Scientist: The target is N-(5'-phosphoribosyl)anthranilate isomerase from Chloroflexota: MTKFKICGLTDLHNAKTVRSANADFMGFVFVPGSKRKLDKNSAKQLIDSYRQSTGSGGPALVGLFADQPLDFVNEMITLCGLEYVQLCGSESPEYWGKINSKVIKSISTDSSTSNVQNQSNLFNETQKIVDSNAIPLYDKFERGQLGGTGKSFDWACINGFSDSVDFILAGGLNPENVGNAIKQVRPWCVDVSTGVETAGIKDPYKILKFSEEIQVL

The starting design is a 70-residue minibinder: MTPEQKKRLKELEEAYAEATSKAEFFKKREEEEKKEGKDTEKSKRLVKLMRLLADIVTEQMKELEEEVKK

Folding the sequences together gives this model.
């Protein structure tokens, strides 16, 4: 069964909903300028309350960072008990190797199919991530014109990757499209943030619906 | 061939050489790991990944050759 991650959690009720939905990962954002950013004290308070309410087990905790000082990232790992960090910036393999948790490395796929150089870069970055024992996360590049009634996805740049790479598929997923994305891409894990929100706030019903759409595959 | 087609062919040839060189590197590493009784799964997966790139580039070179013949 495909794993799933719910990202951008900011409140106890939705963290408990994500656990009840049997998610494999839950994400907390520490990236400066992000709408969902938590400061250190808010994150510790939220995660402590979550653990008191739910006990051991449940989704792995993931902290999201981008181009931040290594000492800060490792401090947050210890303070919050993060099992994973997701590195969303231009962090190097040397930086990944100094992280005191398991690593998810986000790869931008913007223009990944525009020429052979970009295609080769995607494969080479994937190779470096896998060789470092990290997990690549691909943010899907939308190609559709605004005149369409739904999102159009072009996953061609990672076609065939499921045979050799355990990866997280992200970008524009929601309860209505995740089933088809899993059938076509066959990712190890799917990630969702805004696709389970209503008016910019995590929606417990959509979180549960996202889980149901994966479980019925 | 147009100058654009010549440039694209050179780029494809370089990408193919890099992909196959990396595939050979990970294949040799896999063989060494096997002789030492180590886990080979990561090296096997990286061979598959780099060979997939080489196969894609080969198909792109074939498409370019057909384009030139027209």

How does it sit?

Colleague: All structures and outcomes here are computed, not measured, so real binding may differ. The binder's second helix lays L46, L49, L52, L53 and I56 across a target patch that includes F123, Q127, V130 and F161. Around them, binder R29 and K42 form salt bridges with target D131, and binder R45 with target D166.

Scientist: Does L to N at binder position 49 make a stronger binder or a weaker one?

Colleague: A far weaker one, as predicted. Leucine rests against target F123, T126, Q127 and F161, whereas the mutant has no reliable placement. A polar amide probably suits those aromatic rings poorly.

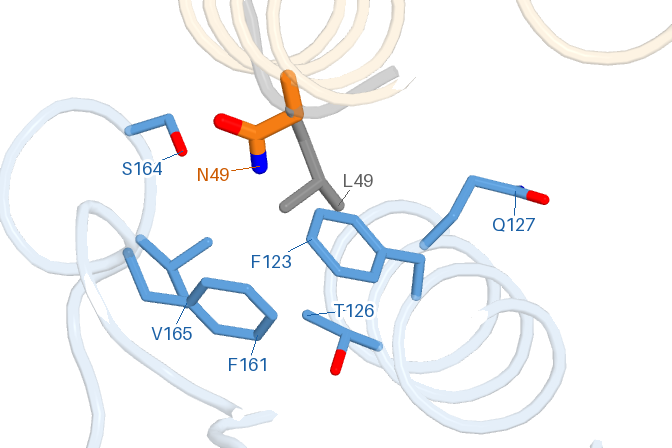
L to N at position 49, old side chain gray and new orange, with target residues including F123 and F161 in blue. The close-ups each come from a single predicted structure, whose polar contacts are dashed; the description keeps to bonds found in a majority of the models.

Scientist: What happens to binding with L to Y at position 49?

Colleague: It is predicted to fall sharply, and no dependable pose replaces leucine's contacts. Tyrosine's ring and hydroxyl may be hard to fit beside the target's phenylalanines.

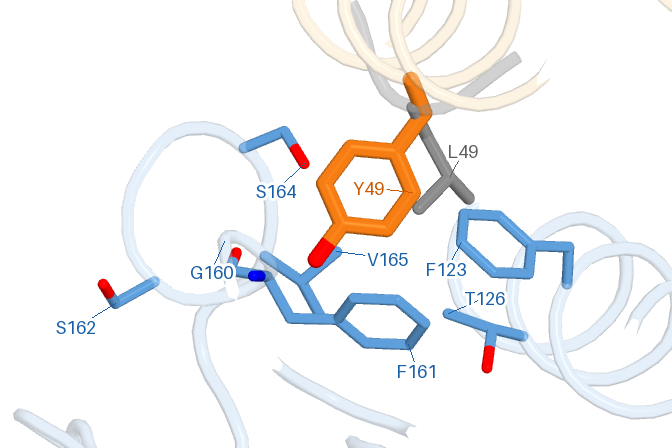
L to Y at position 49, near target F123, T126 and F161.

Scientist: Is L to E at position 46 worth pursuing?

Colleague: No, predicted binding is much worse. Binder L46 lies against target Q127, V130 and D131, and the mutant cannot be placed with confidence. Glutamate plausibly loses the nonpolar contact and repels D131.

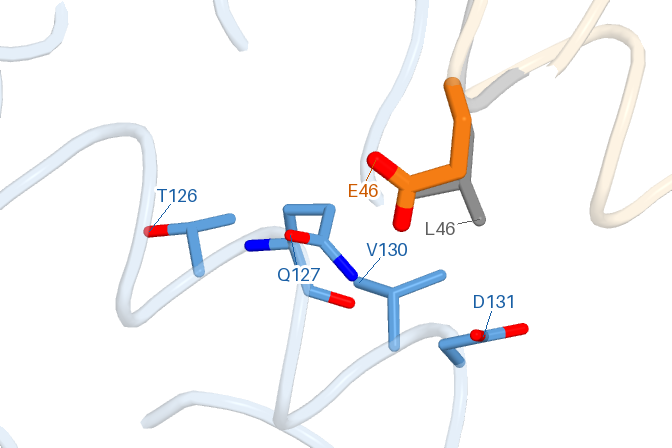
L to E at position 46, near target Q127, V130 and D131.

Scientist: Would binding suffer with M to F at position 50?

Colleague: Yes, it is expected to suffer badly. This second-helix methionine only grazes target N124 and Q127, while phenylalanine meets E212, elsewhere on the target. Those contacts alone don't explain the loss.

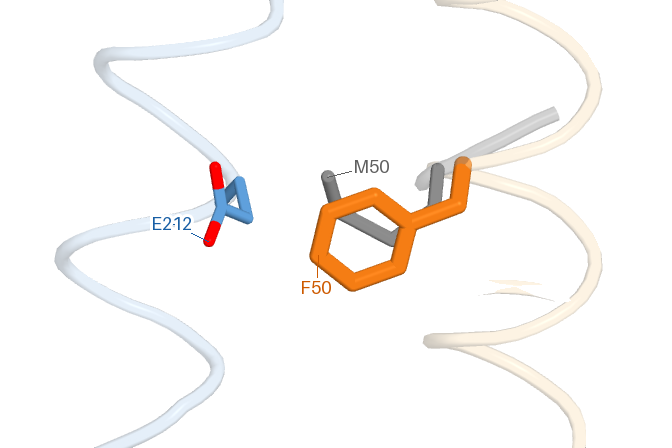
M to F at position 50, with target E212.

Scientist: Is the mutant with L to R at position 46 stronger or weaker?

Colleague: Weaker, by prediction. The binder shifts, exchanging leucine's packing for a faint touch of arginine on target Q215 and V216. Binder L49 gains target L208, apparently without making up the difference.

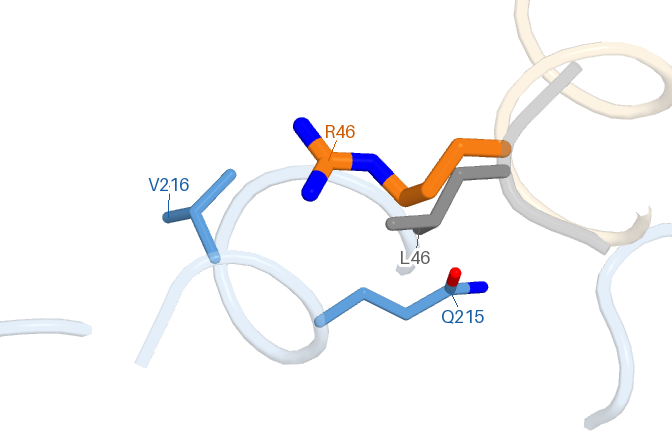
L to R at position 46, with target Q215 and V216.

Scientist: What does L to Q at position 46 do?

Colleague: Modelled binding goes down. Again the pose moves, glutamine just brushes target Q215 and V216, and binder L49 meets target L208. Glutamine is neutral, so losing leucine's hydrophobic surface seems costly even without adding charge.

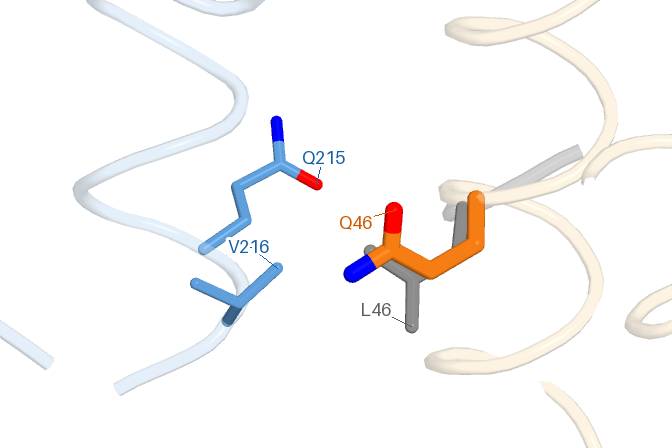
L to Q at position 46, with target Q215 and V216.

Scientist: Is L to D at position 46 worth taking further?

Colleague: No, computed binding is far worse, with no trustworthy pose. Both acids fare worse than arginine or glutamine, which suggests that repulsion from target D131 compounds the lost packing.

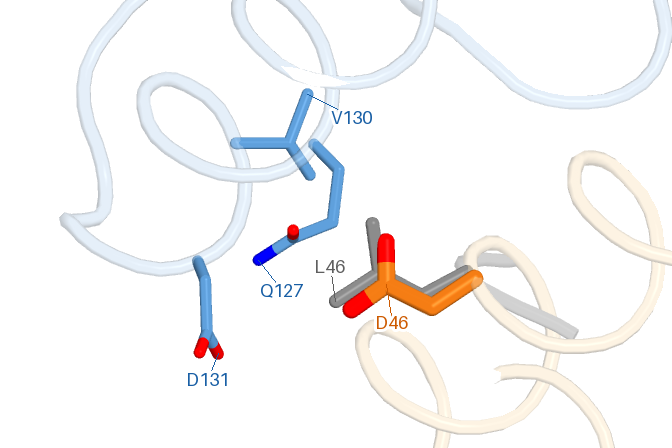
L to D at position 46, near target Q127, V130 and D131.

Scientist: Would L to G at position 53 hurt binding?

Colleague: Yes, severely, according to the prediction. Leucine covers target S120 and F123, and the mutant finds no convincing placement. Glycine presumably leaves nothing to set against that ring.

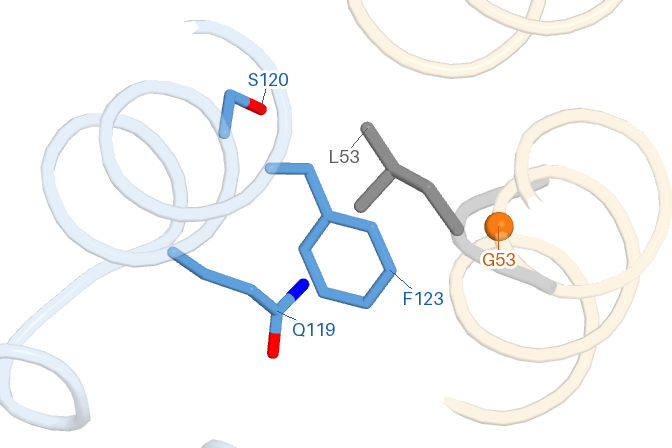
L to G at position 53, near target Q119, S120 and F123.

Scientist: Does L to F at position 49 give a stronger or a weaker binder?

Colleague: A much weaker one is predicted. The fit against target F123 and F161 gives way to an uncertain pose. Taken with asparagine and tyrosine, this suggests that leucine's shape matters as well as its hydrophobicity.

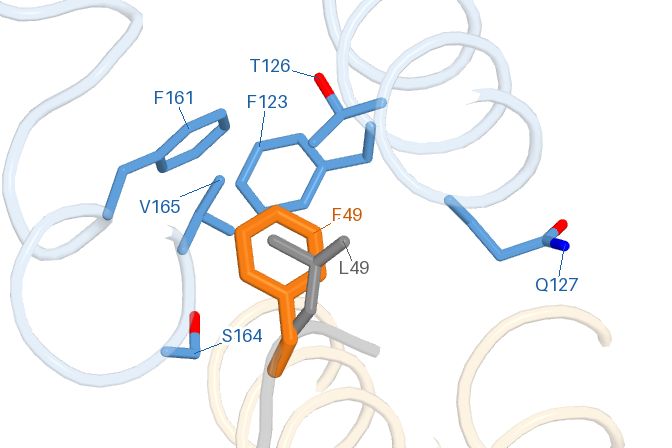
L to F at position 49, near target F123, Q127 and F161.

Scientist: What happens with E to N at position 36?

Colleague: Predicted binding goes up, and this mutant becomes the running best. Neither residue at this first-helix position keeps a steady hold on the target, so direct contacts don't explain the gain.

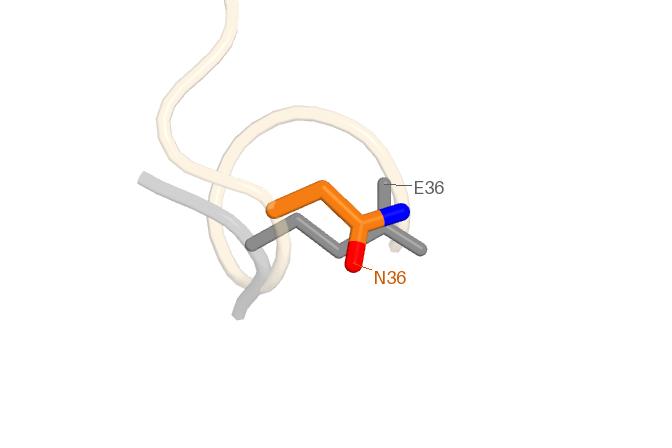
E to N at position 36, with no target residue close enough to draw.

Scientist: On that background, is K to Y at position 42 worth pursuing?

Colleague: Not for binding, which is predicted to be about unchanged. In the running best, this second-helix lysine no longer has a steady partner. Tyrosine lies against target M1 and Q215 and hydrogen-bonds to the Q215 backbone. The pose shifts, bringing binder L49 to target L208 and binder Q60 to target D203, but the mutation isn't kept.

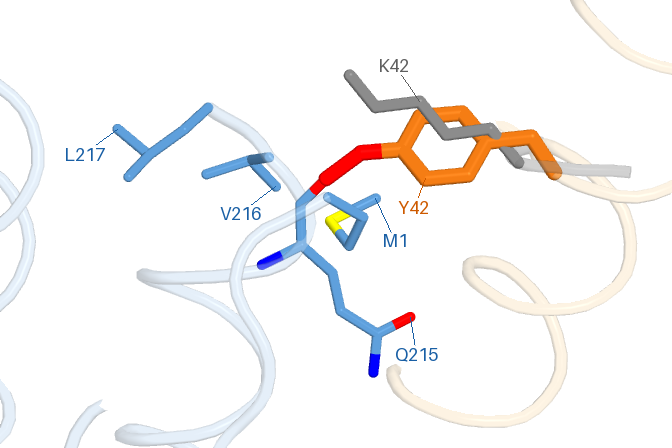
K to Y at position 42, with target M1, Q215, V216 and L217.

Scientist: Would binding suffer with E to N at position 18?

Colleague: No, it is expected to improve, and the running best now carries N18 and N36. This first-helix glutamate hydrogen-bonds to target N124 in the starting design, but once N36 is present, neither E18 nor N18 has a lasting contact. The pose shifts and binder Q60 gains a hydrogen bond to target D203, so the benefit may be indirect.

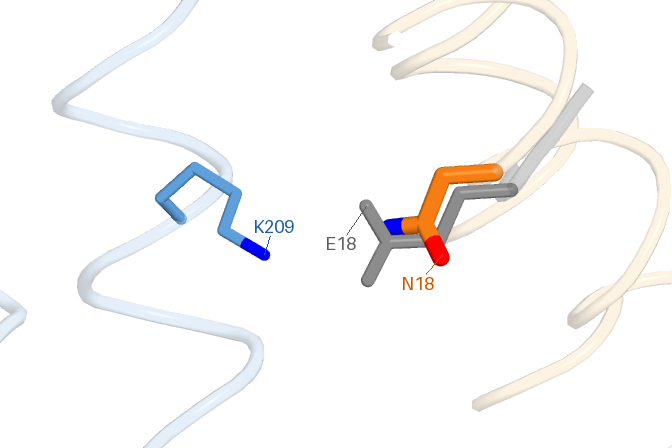
E to N at position 18, with target K209.

Scientist: Against this running best, is L to Y at position 49 stronger or weaker?

Colleague: Far weaker in the prediction. Leucine now sits against target S211 and E212, while tyrosine leaves the placement unresolved. The bulky ring probably fits poorly here too.

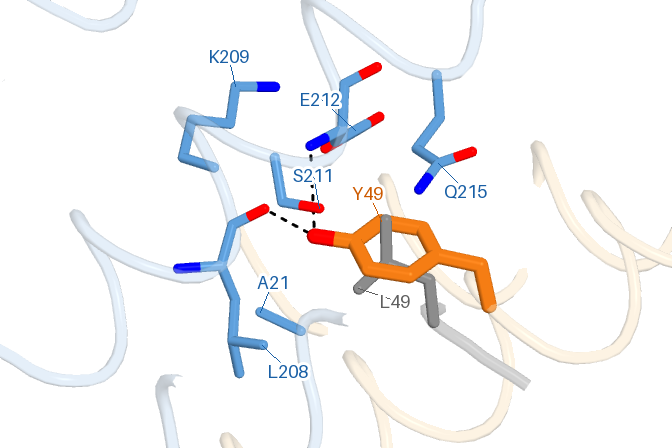
L to Y at position 49, near target L208, S211 and E212.

Scientist: How does binding respond to K to H at position 42?

Colleague: It is predicted to stay put, so lysine remains. Lysine now leans on target V216 and hydrogen-bonds to the L217 backbone, whereas histidine bonds to the Q215 backbone. One backbone partner may substitute for another.

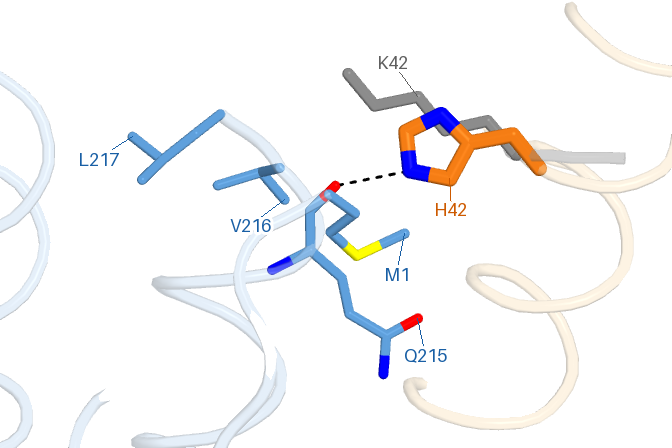
K to H at position 42, with target Q215, V216 and L217.

Scientist: Is L to P at position 53 worth following up?

Colleague: Not for binding, which is computed to be about the same, so leucine stays. It nestles among target Y205, L208 and K209, while proline meets target F123 in a different pose. Unlike glycine, proline offers a nonpolar ring, which may help. But it usually disrupts helices, and this tie doesn't show that it fits leucine's site.

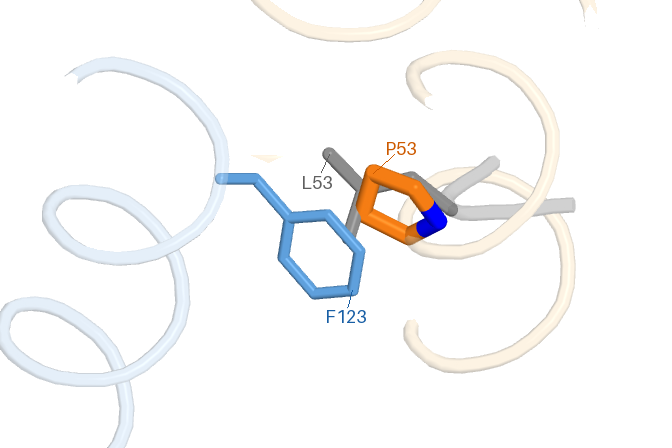
L to P at position 53, with target F123.

Scientist: Would N to R at position 18 cost any binding?

Colleague: No, predicted binding holds steady, and N18 is retained. Asparagine has no stable partner and arginine only skims target Y205, probably too lightly to matter.

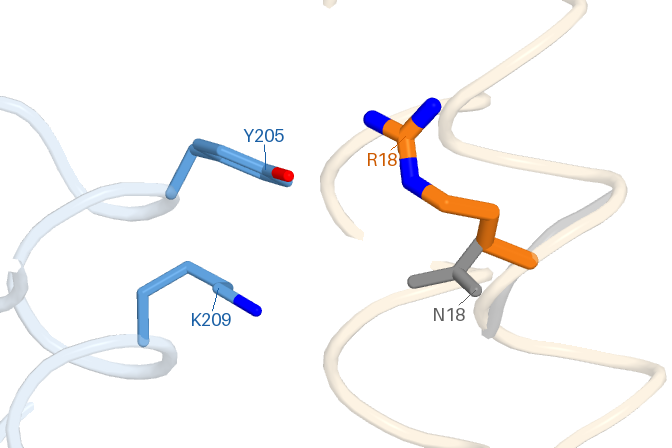
N to R at position 18, with target Y205 and K209.

Scientist: Which design is best overall?

Colleague: The one with E to N at both positions 18 and 36: MTPEQKKRLKELEEAYANATSKAEFFKKREEEEKKNGKDTEKSKRLVKLMRLLADIVTEQMKELEEEVKK

It is predicted to bind far better than the start, with a confidently modelled interface on a different patch, centred on the target's C-terminal helix.

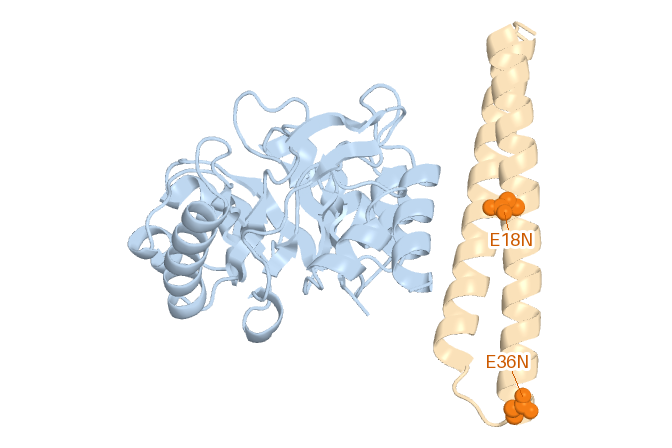
The final complex, target pale blue and binder pale orange, with the changed side chains N18 and N36 as orange spheres.

Scientist: So what does this target want from a binder?

Colleague: The predictions favor a nonpolar face on the binder's second helix. Naming the binder first in each pairing, L46 meets Q215 and V216, L49 meets S211 and E212, and M50 meets E212. Binder L52, L53, I56 and V57 cover the area around target Y205 and L208, with first-helix A15 also against Y205.

Polar side chains line the rim. Binder K22 forms a salt bridge with target E212, though it lies near the like-charged K209. Binder E59 and Q60 hydrogen-bond to target H13 and D203 respectively, and binder K42 reaches the target's backbone, where histidine serves about equally.

The predictions also favor asparagine over glutamate at binder positions 18 and 36, without direct contacts to explain it. They argue against aromatic residues or asparagine at 49, polar or charged residues at 46 (especially acids), phenylalanine at 50 and glycine at 53. Of those warnings, only tyrosine at 49 is also tested on the final design.